Interviewer: The target is an auto-transporter adhesin head GIN domain-containing protein from Hydrogenobacter, possibly just one domain of it: MKRVLFLFSLFLLSMAEPVKLSKNIHIKVIDAEGITHHLRGISCNGRDYLKVSEGSIEYSIPFESIKHIKVLSQKEGILDINVELTNGIERRISVSANTYCTSQSELGKASFYIKDVRDIFIEKGEQR

The starting nanobody is: QVQLVESGGGSVQPGESLRLSCQASGRFASLHIMAWYRQAPGKQRELVARITSVRVIIYGDSAWGRFTISRDNTRNTVYLQMTSLNVEDTAVYYCNGRRYLDRDHTIGVDYWGRGTQVTVSS

Backbone model:
């Protein structure tokens, strides 16, 4: 009985709690129609990292290590993206087109699928 | 010239759901941004939810977790699915749309509907 309640409580807490966003990450999203969105923080699929694949290997890249994501193409639910890291390394890798991200704007909480954006520029800042 | 017509408002009890619709018509009815705002008596109008034509979404704090905005670009229609309504959601809900005149999206024209009343009371 207690374990069942614990499992239900974890499920409810996971569904009810706001996604934790890093306040010191500033992003500029250019959507697929070319509209620019200025946002703070980013979380995708509830995580503070981007889950990507290169061949048979999956990687988790913290958003704090990413400078720029450029969406190149999409086929069958997989996005081909270019990721530029803060150390200057660039990699062409894959991510699920159904990657769902949330962020914060001046008007409220923002959400988008990565497949619906063109660019995400990420800066680590203390203040604006 | 664009006209926005809201529908789906009404009276409900706390905990119930409503779905609002707003259809844009006229020349240039394919708007870059569609949104729902609301204004309760004695309060400032506030953003409920905003959606671009490519489904980048912003929810106001009062809507997050309870309301879902969506749009059908072929029908030039935006929807607001409201769930778990409470008395503080009582307001006139306004459809808003924005069309940008320039390719850099720096000059916009806003259009407003006349609003639809939503009343939540026991």
């Amino acid at each position: 009985m207690k374990r069942v309640l614990f499992l239900f409580s974890l499920f409810l807490l996971s569904m009810a709690e706001p996604v934790k966003l890093s306040k010191n990450i500033h992003i500029k999203v250019i959507d697929a129609e070319g509209i620019t969105h200025h946002l703070r923080g980013i979380s995708c699929n509830g995580r503070d990292y981007l889950k990507v694949s290169e061949g048979s290997i999956e990687y988790s890249i913290p958003f704090e290590s990413i400078k720029h994501i450029k969406v190149l193409s999409q086929k069958e639910g997989i996005l081909d993206i270019n990721v530029e890291l803060t150390n200057g390394i660039e990699r062409r890798i894959s991510v699920s087109a159904n990657t769902y991200c949330t962020s914060q704007s001046e008007l409220g909480k923002a959400s988008f699928y990565i497949k619906d954006v063109r660019d995400i520029f990420i800066e680590k800042g203390e203040q604006r | 010239q664009v006209q926005l017509v809201e529908s789906g408002g009404g009276s409900v009890q706390p905990g119930e759901s409503l779905r609002l619709s707003c259809q844009a018509s006229g020349r240039f009815a394919s708007l870059h941004i569609m949104a729902w705002y609301r204004q309760a008596p004695g309060k400032q109008r506030e953003l409920v939810a905003r959606i671009t034509s490519v489904r980048v979404i912003i929810y106001g704090d009062s809507a997050w977790g309870r309301f879902t905005i969506s749009r059908d670009n072929t029908r030039n229609t935006v929807y607001l699915q409201m769930t778990s309504l409470n008395v503080e959601d009582t307001a006139v809900y306004y459809c808003n749309g924005r069309r940008y005149l320039d390719r850099d999206h720096t000059i916009g024209v806003d259009y407003w509907g006349r609003g639809t009343q939503v009343t939540v009371s026991s």

How does it sit?

Designer: Every structure and binding effect here is computed, not measured. Numbering runs sequentially along each chain. The binder's CDR2 lies along a target strand, with I57 and Y59 forming backbone hydrogen bonds to target S111 and K109, while S53, V54 and V56 meet the target's D31 to H37 region. Framework residues L47 and W64 rest on target L107 and K109, and CDR3's Y100 and H105 on target I35.

Interviewer: The first candidate is S30N, in CDR1, where serine makes no lasting target contact. What happens?

Designer: It is predicted to be tolerated. Asparagine doesn't engage the target either, and the starting design remains the baseline.

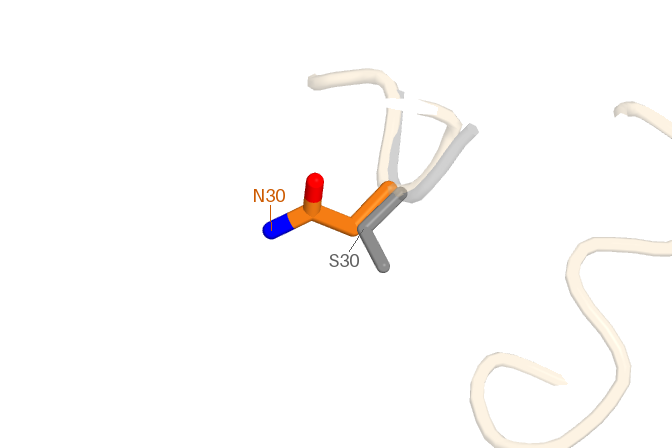
S30N, with no target residue near enough to draw; close-ups show old side chains in gray, new ones in orange and target residues in blue. Dashes in these pictures mark polar contacts in a single prediction; some don't hold up in repeat predictions, and the text doesn't count them.

Interviewer: In CDR2, R55 only brushes target S111, F112 and D116. What about R55F?

Designer: That is predicted to be severely damaging, with no reliable binding arrangement. Arginine may offer a useful charge near acidic D116, or the rigid ring may fit poorly.

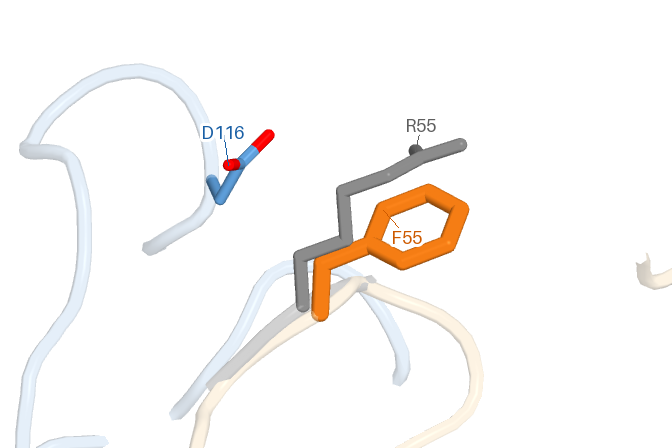
R55F with target D116.

Interviewer: And I107V, at a CDR3 position with no consistent target contact?

Designer: Predicted binding is essentially unchanged. Valine also stays clear of the target, so the lost methyl group probably matters little.

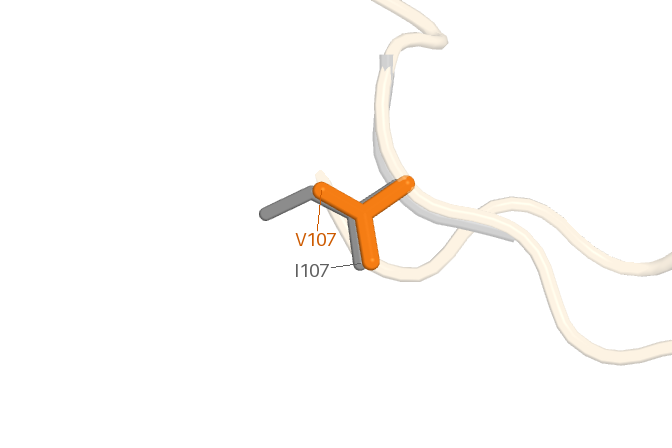
I107V, with no target residue near enough to draw.

Interviewer: Back in CDR2, I58 nestles against target L107, G108 and A110. How does I58N fare?

Designer: It is predicted to diminish binding sharply, and the complex becomes uncertain. That target patch is largely nonpolar, so an amide would probably give up water without finding good partners.

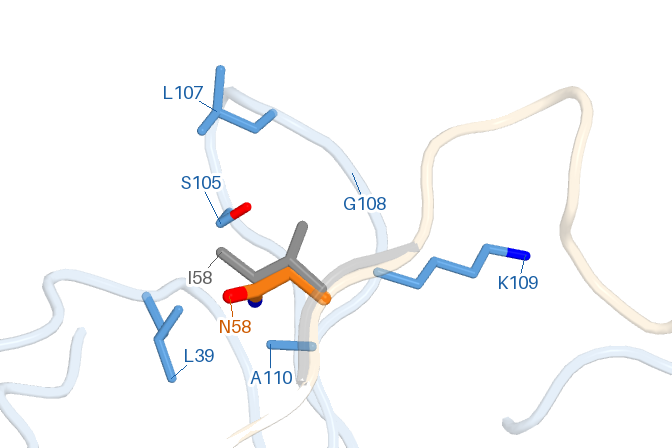
I58N overlaid on the baseline pose, with target L39, S105, L107, G108, K109 and A110.

Interviewer: What if I58K puts lysine against that patch?

Designer: This too is predicted to be very damaging, leaving no dependable placement. Lysine has a hydrocarbon stem, but burying its charged tip is likely costly.

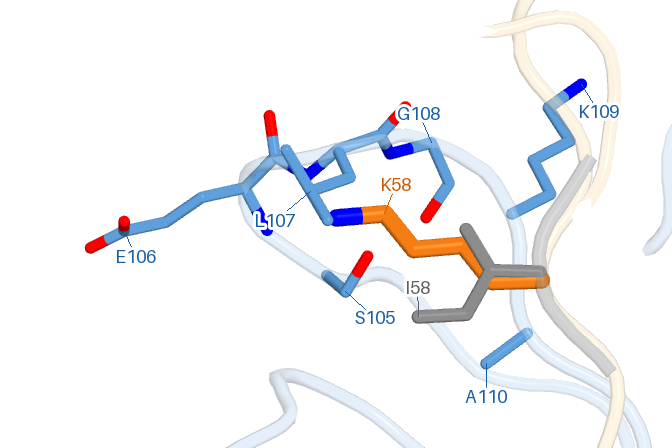
I58K overlaid on the baseline pose, with target S105 through A110.

Interviewer: Binder V56 leans on target D31, H37 and F112. What does V56I do?

Designer: The replacement is predicted to be tolerated. Isoleucine touches the same residues, suggesting room for an extra methyl group but no reward for it.

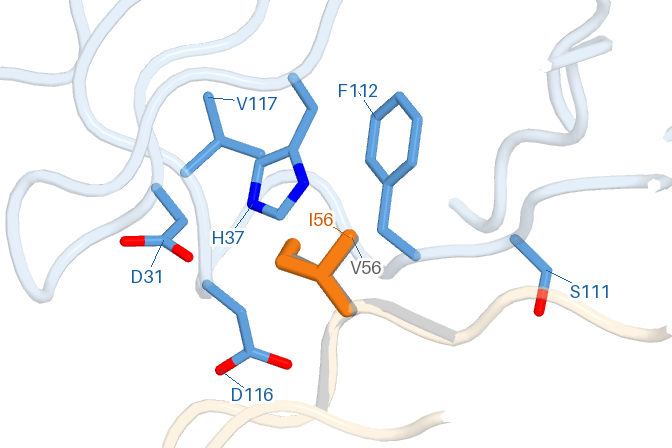
V56I with target D31, H37, S111, F112, D116 and V117.

Interviewer: What about R55V, replacing the arginine that skims target S111, F112 and D116?

Designer: It is predicted to diminish binding, though less than phenylalanine. Valine skims the same residues, so contacts don't explain the loss. Both replacements remove the positive charge, which may be what counts.

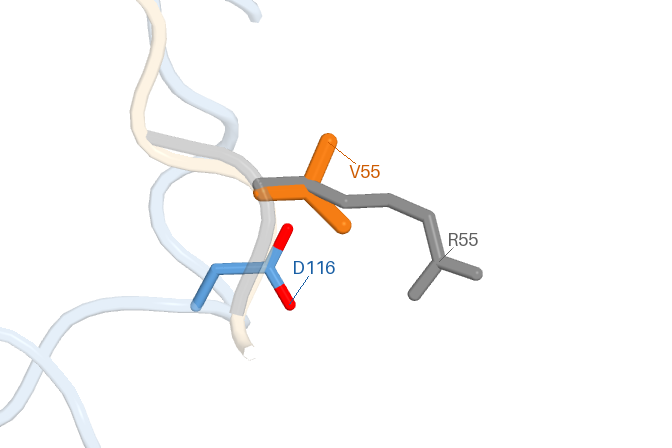
R55V with target D116.

Interviewer: Binder V54 sits against target D31, A32 and E33. How about V54F?

Designer: Predicted binding falls steeply, and no convincing complex emerges. The ring may be too large to fit against that turn of the target.

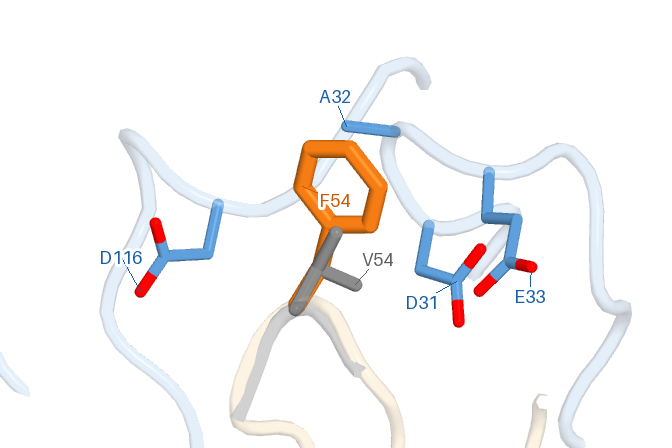
V54F with target D31, A32, E33 and D116.

Interviewer: And I58P, replacing the isoleucine on target L107, G108 and A110?

Designer: It is predicted to be highly damaging, with the binder's position unresolved. Proline is nonpolar, but it has less reach and probably distorts the strand between the binder's backbone-bonded I57 and Y59.

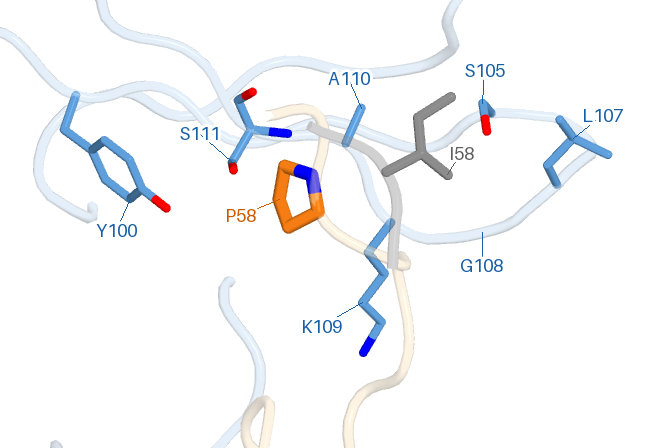
I58P overlaid on the baseline pose, with target Y100, S105 and L107 through S111.

Interviewer: What does V54Y do where valine meets target D31, A32 and E33?

Designer: It is predicted to be damaging, though less so than phenylalanine, and its placement is also doubtful. The hydroxyl may suit the acidic surroundings somewhat better, but both rings appear too bulky.

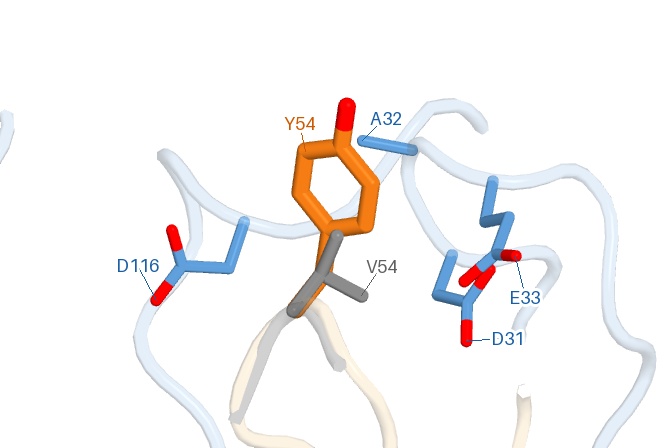
V54Y with target D31, A32, E33 and D116.

Interviewer: CDR2's S53 hydrogen-bonds to target E33. What comes of S53T?

Designer: This candidate is predicted to be tolerated. Threonine keeps the bond and adds some packing against E33, apparently too little to matter.

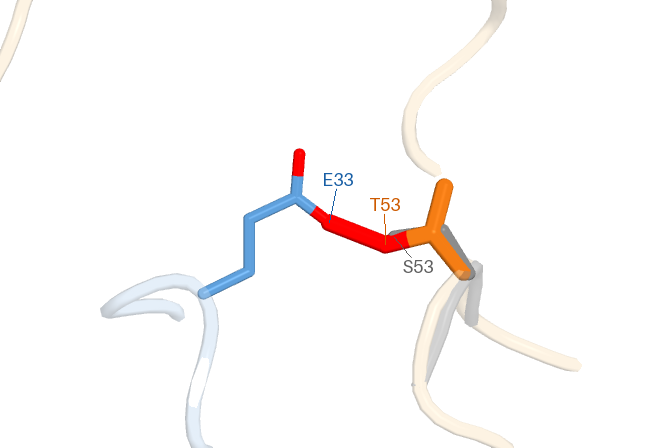
S53T with target E33.

Interviewer: Binder I57 pairs its backbone with target S111. What about I57N?

Designer: Binding is predicted to stay about level. The bond survives, presumably because it depends on main-chain atoms that asparagine also supplies. The baseline is still the starting design.

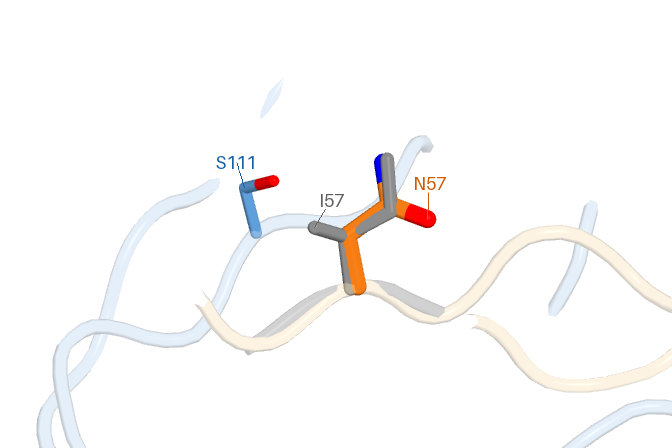
I57N with target S111.

Interviewer: And S53R, replacing the serine that hydrogen-bonds to target E33?

Designer: It is predicted to boost binding greatly and becomes the baseline. Arginine lies against E33 and forms a salt bridge with it. Pairing opposite charges probably outweighs an accompanying loss, as binder V56 no longer rests on target F112.

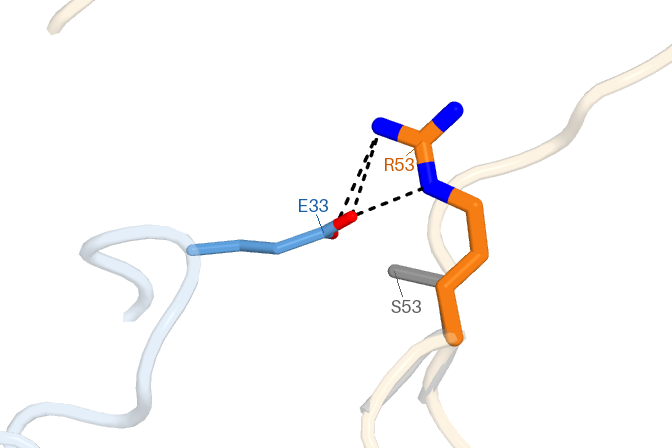
S53R with target E33.

Interviewer: On that baseline, what does Y59A do, given tyrosine's backbone bond to target K109?

Designer: It is predicted to be advantageous and carries forward alongside S53R. Alanine keeps the backbone bond, so the ring seems dispensable. The contacts don't reveal why removing it helps.

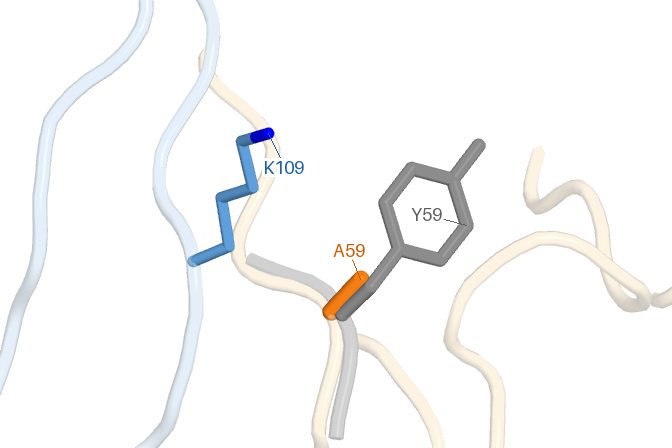
Y59A with target K109.

Interviewer: CDR2's T52 makes only glancing contact with target D31 and H37. How does T52K fare?

Designer: It is predicted to diminish binding drastically, with no trustworthy complex. Despite the nearby acid, there may be no space for a long side chain here.

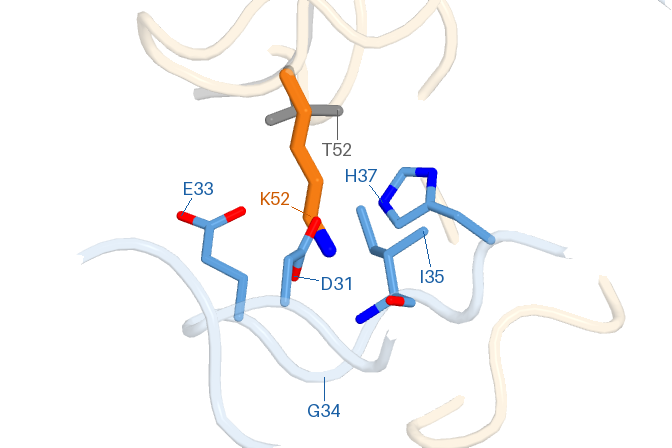
T52K overlaid on the baseline pose, with target D31, E33, G34, I35 and H37.

Interviewer: Binder R53 packs against target E33 and forms a salt bridge with it. What about R53Y?

Designer: That is predicted to be strongly damaging. Tyrosine merely grazes E33 and the salt bridge is gone, suggesting that charge, more than size, makes arginine useful.

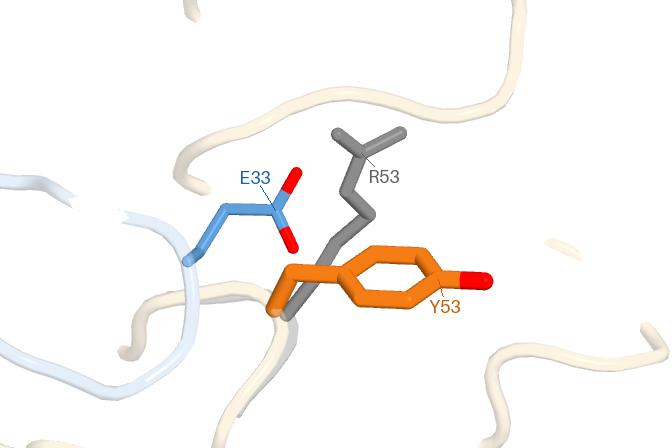
R53Y with target E33.

Interviewer: What does S30N do on this baseline, where the CDR1 serine still lacks a stable target contact?

Designer: Again it is predicted to be tolerated. Asparagine finds no target partner, and the baseline stands.

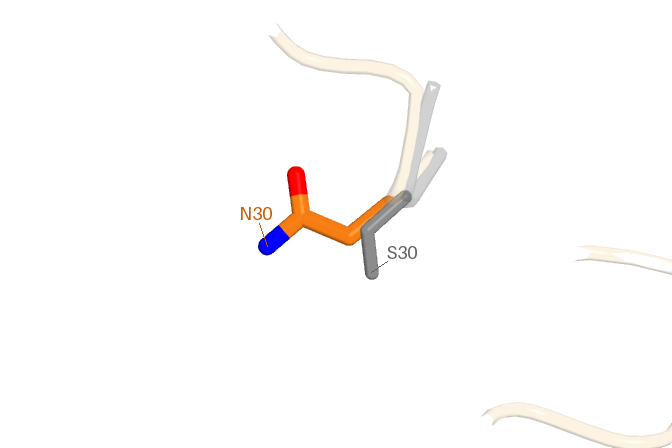
S30N on the updated baseline, with no target residue near enough to draw.

Interviewer: Which design comes out best overall?

Designer: S53R+Y59A, which is predicted to bind far better than the start and has a confidently modelled interface. Its sequence is: QVQLVESGGGSVQPGESLRLSCQASGRFASLHIMAWYRQAPGKQRELVARITRVRVIIAGDSAWGRFTISRDNTRNTVYLQMTSLNVEDTAVYYCNGRRYLDRDHTIGVDYWGRGTQVTVSS

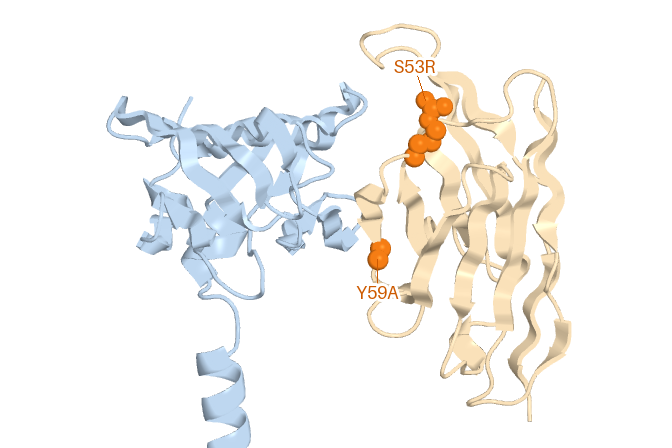
The final complex, with the target in pale blue, the binder in pale orange and the S53R+Y59A side chains as orange spheres.

Interviewer: So what does this target want from a binder?

Designer: The predictions favor a CDR2 that pairs its backbone with target S111 and K109 through binder positions 57 and 59. Isoleucine or asparagine serves at 57, and alanine is preferred to tyrosine at 59. Between them, I58 supplies a branched, nonpolar side chain for target L107, G108 and A110.

They also favor arginine at binder position 53 to pair with target E33, arginine retained at 55, compact residues at 52 and 54, and valine or isoleucine at 56. Binder L47, W64, Y100 and H105 complete the modelled interface, though no candidate tests them.

The replacements to avoid, on these predictions, are lysine at 52, aromatic rings at 53 through 55, valine at 55, and polar residues, charged residues or proline at 58.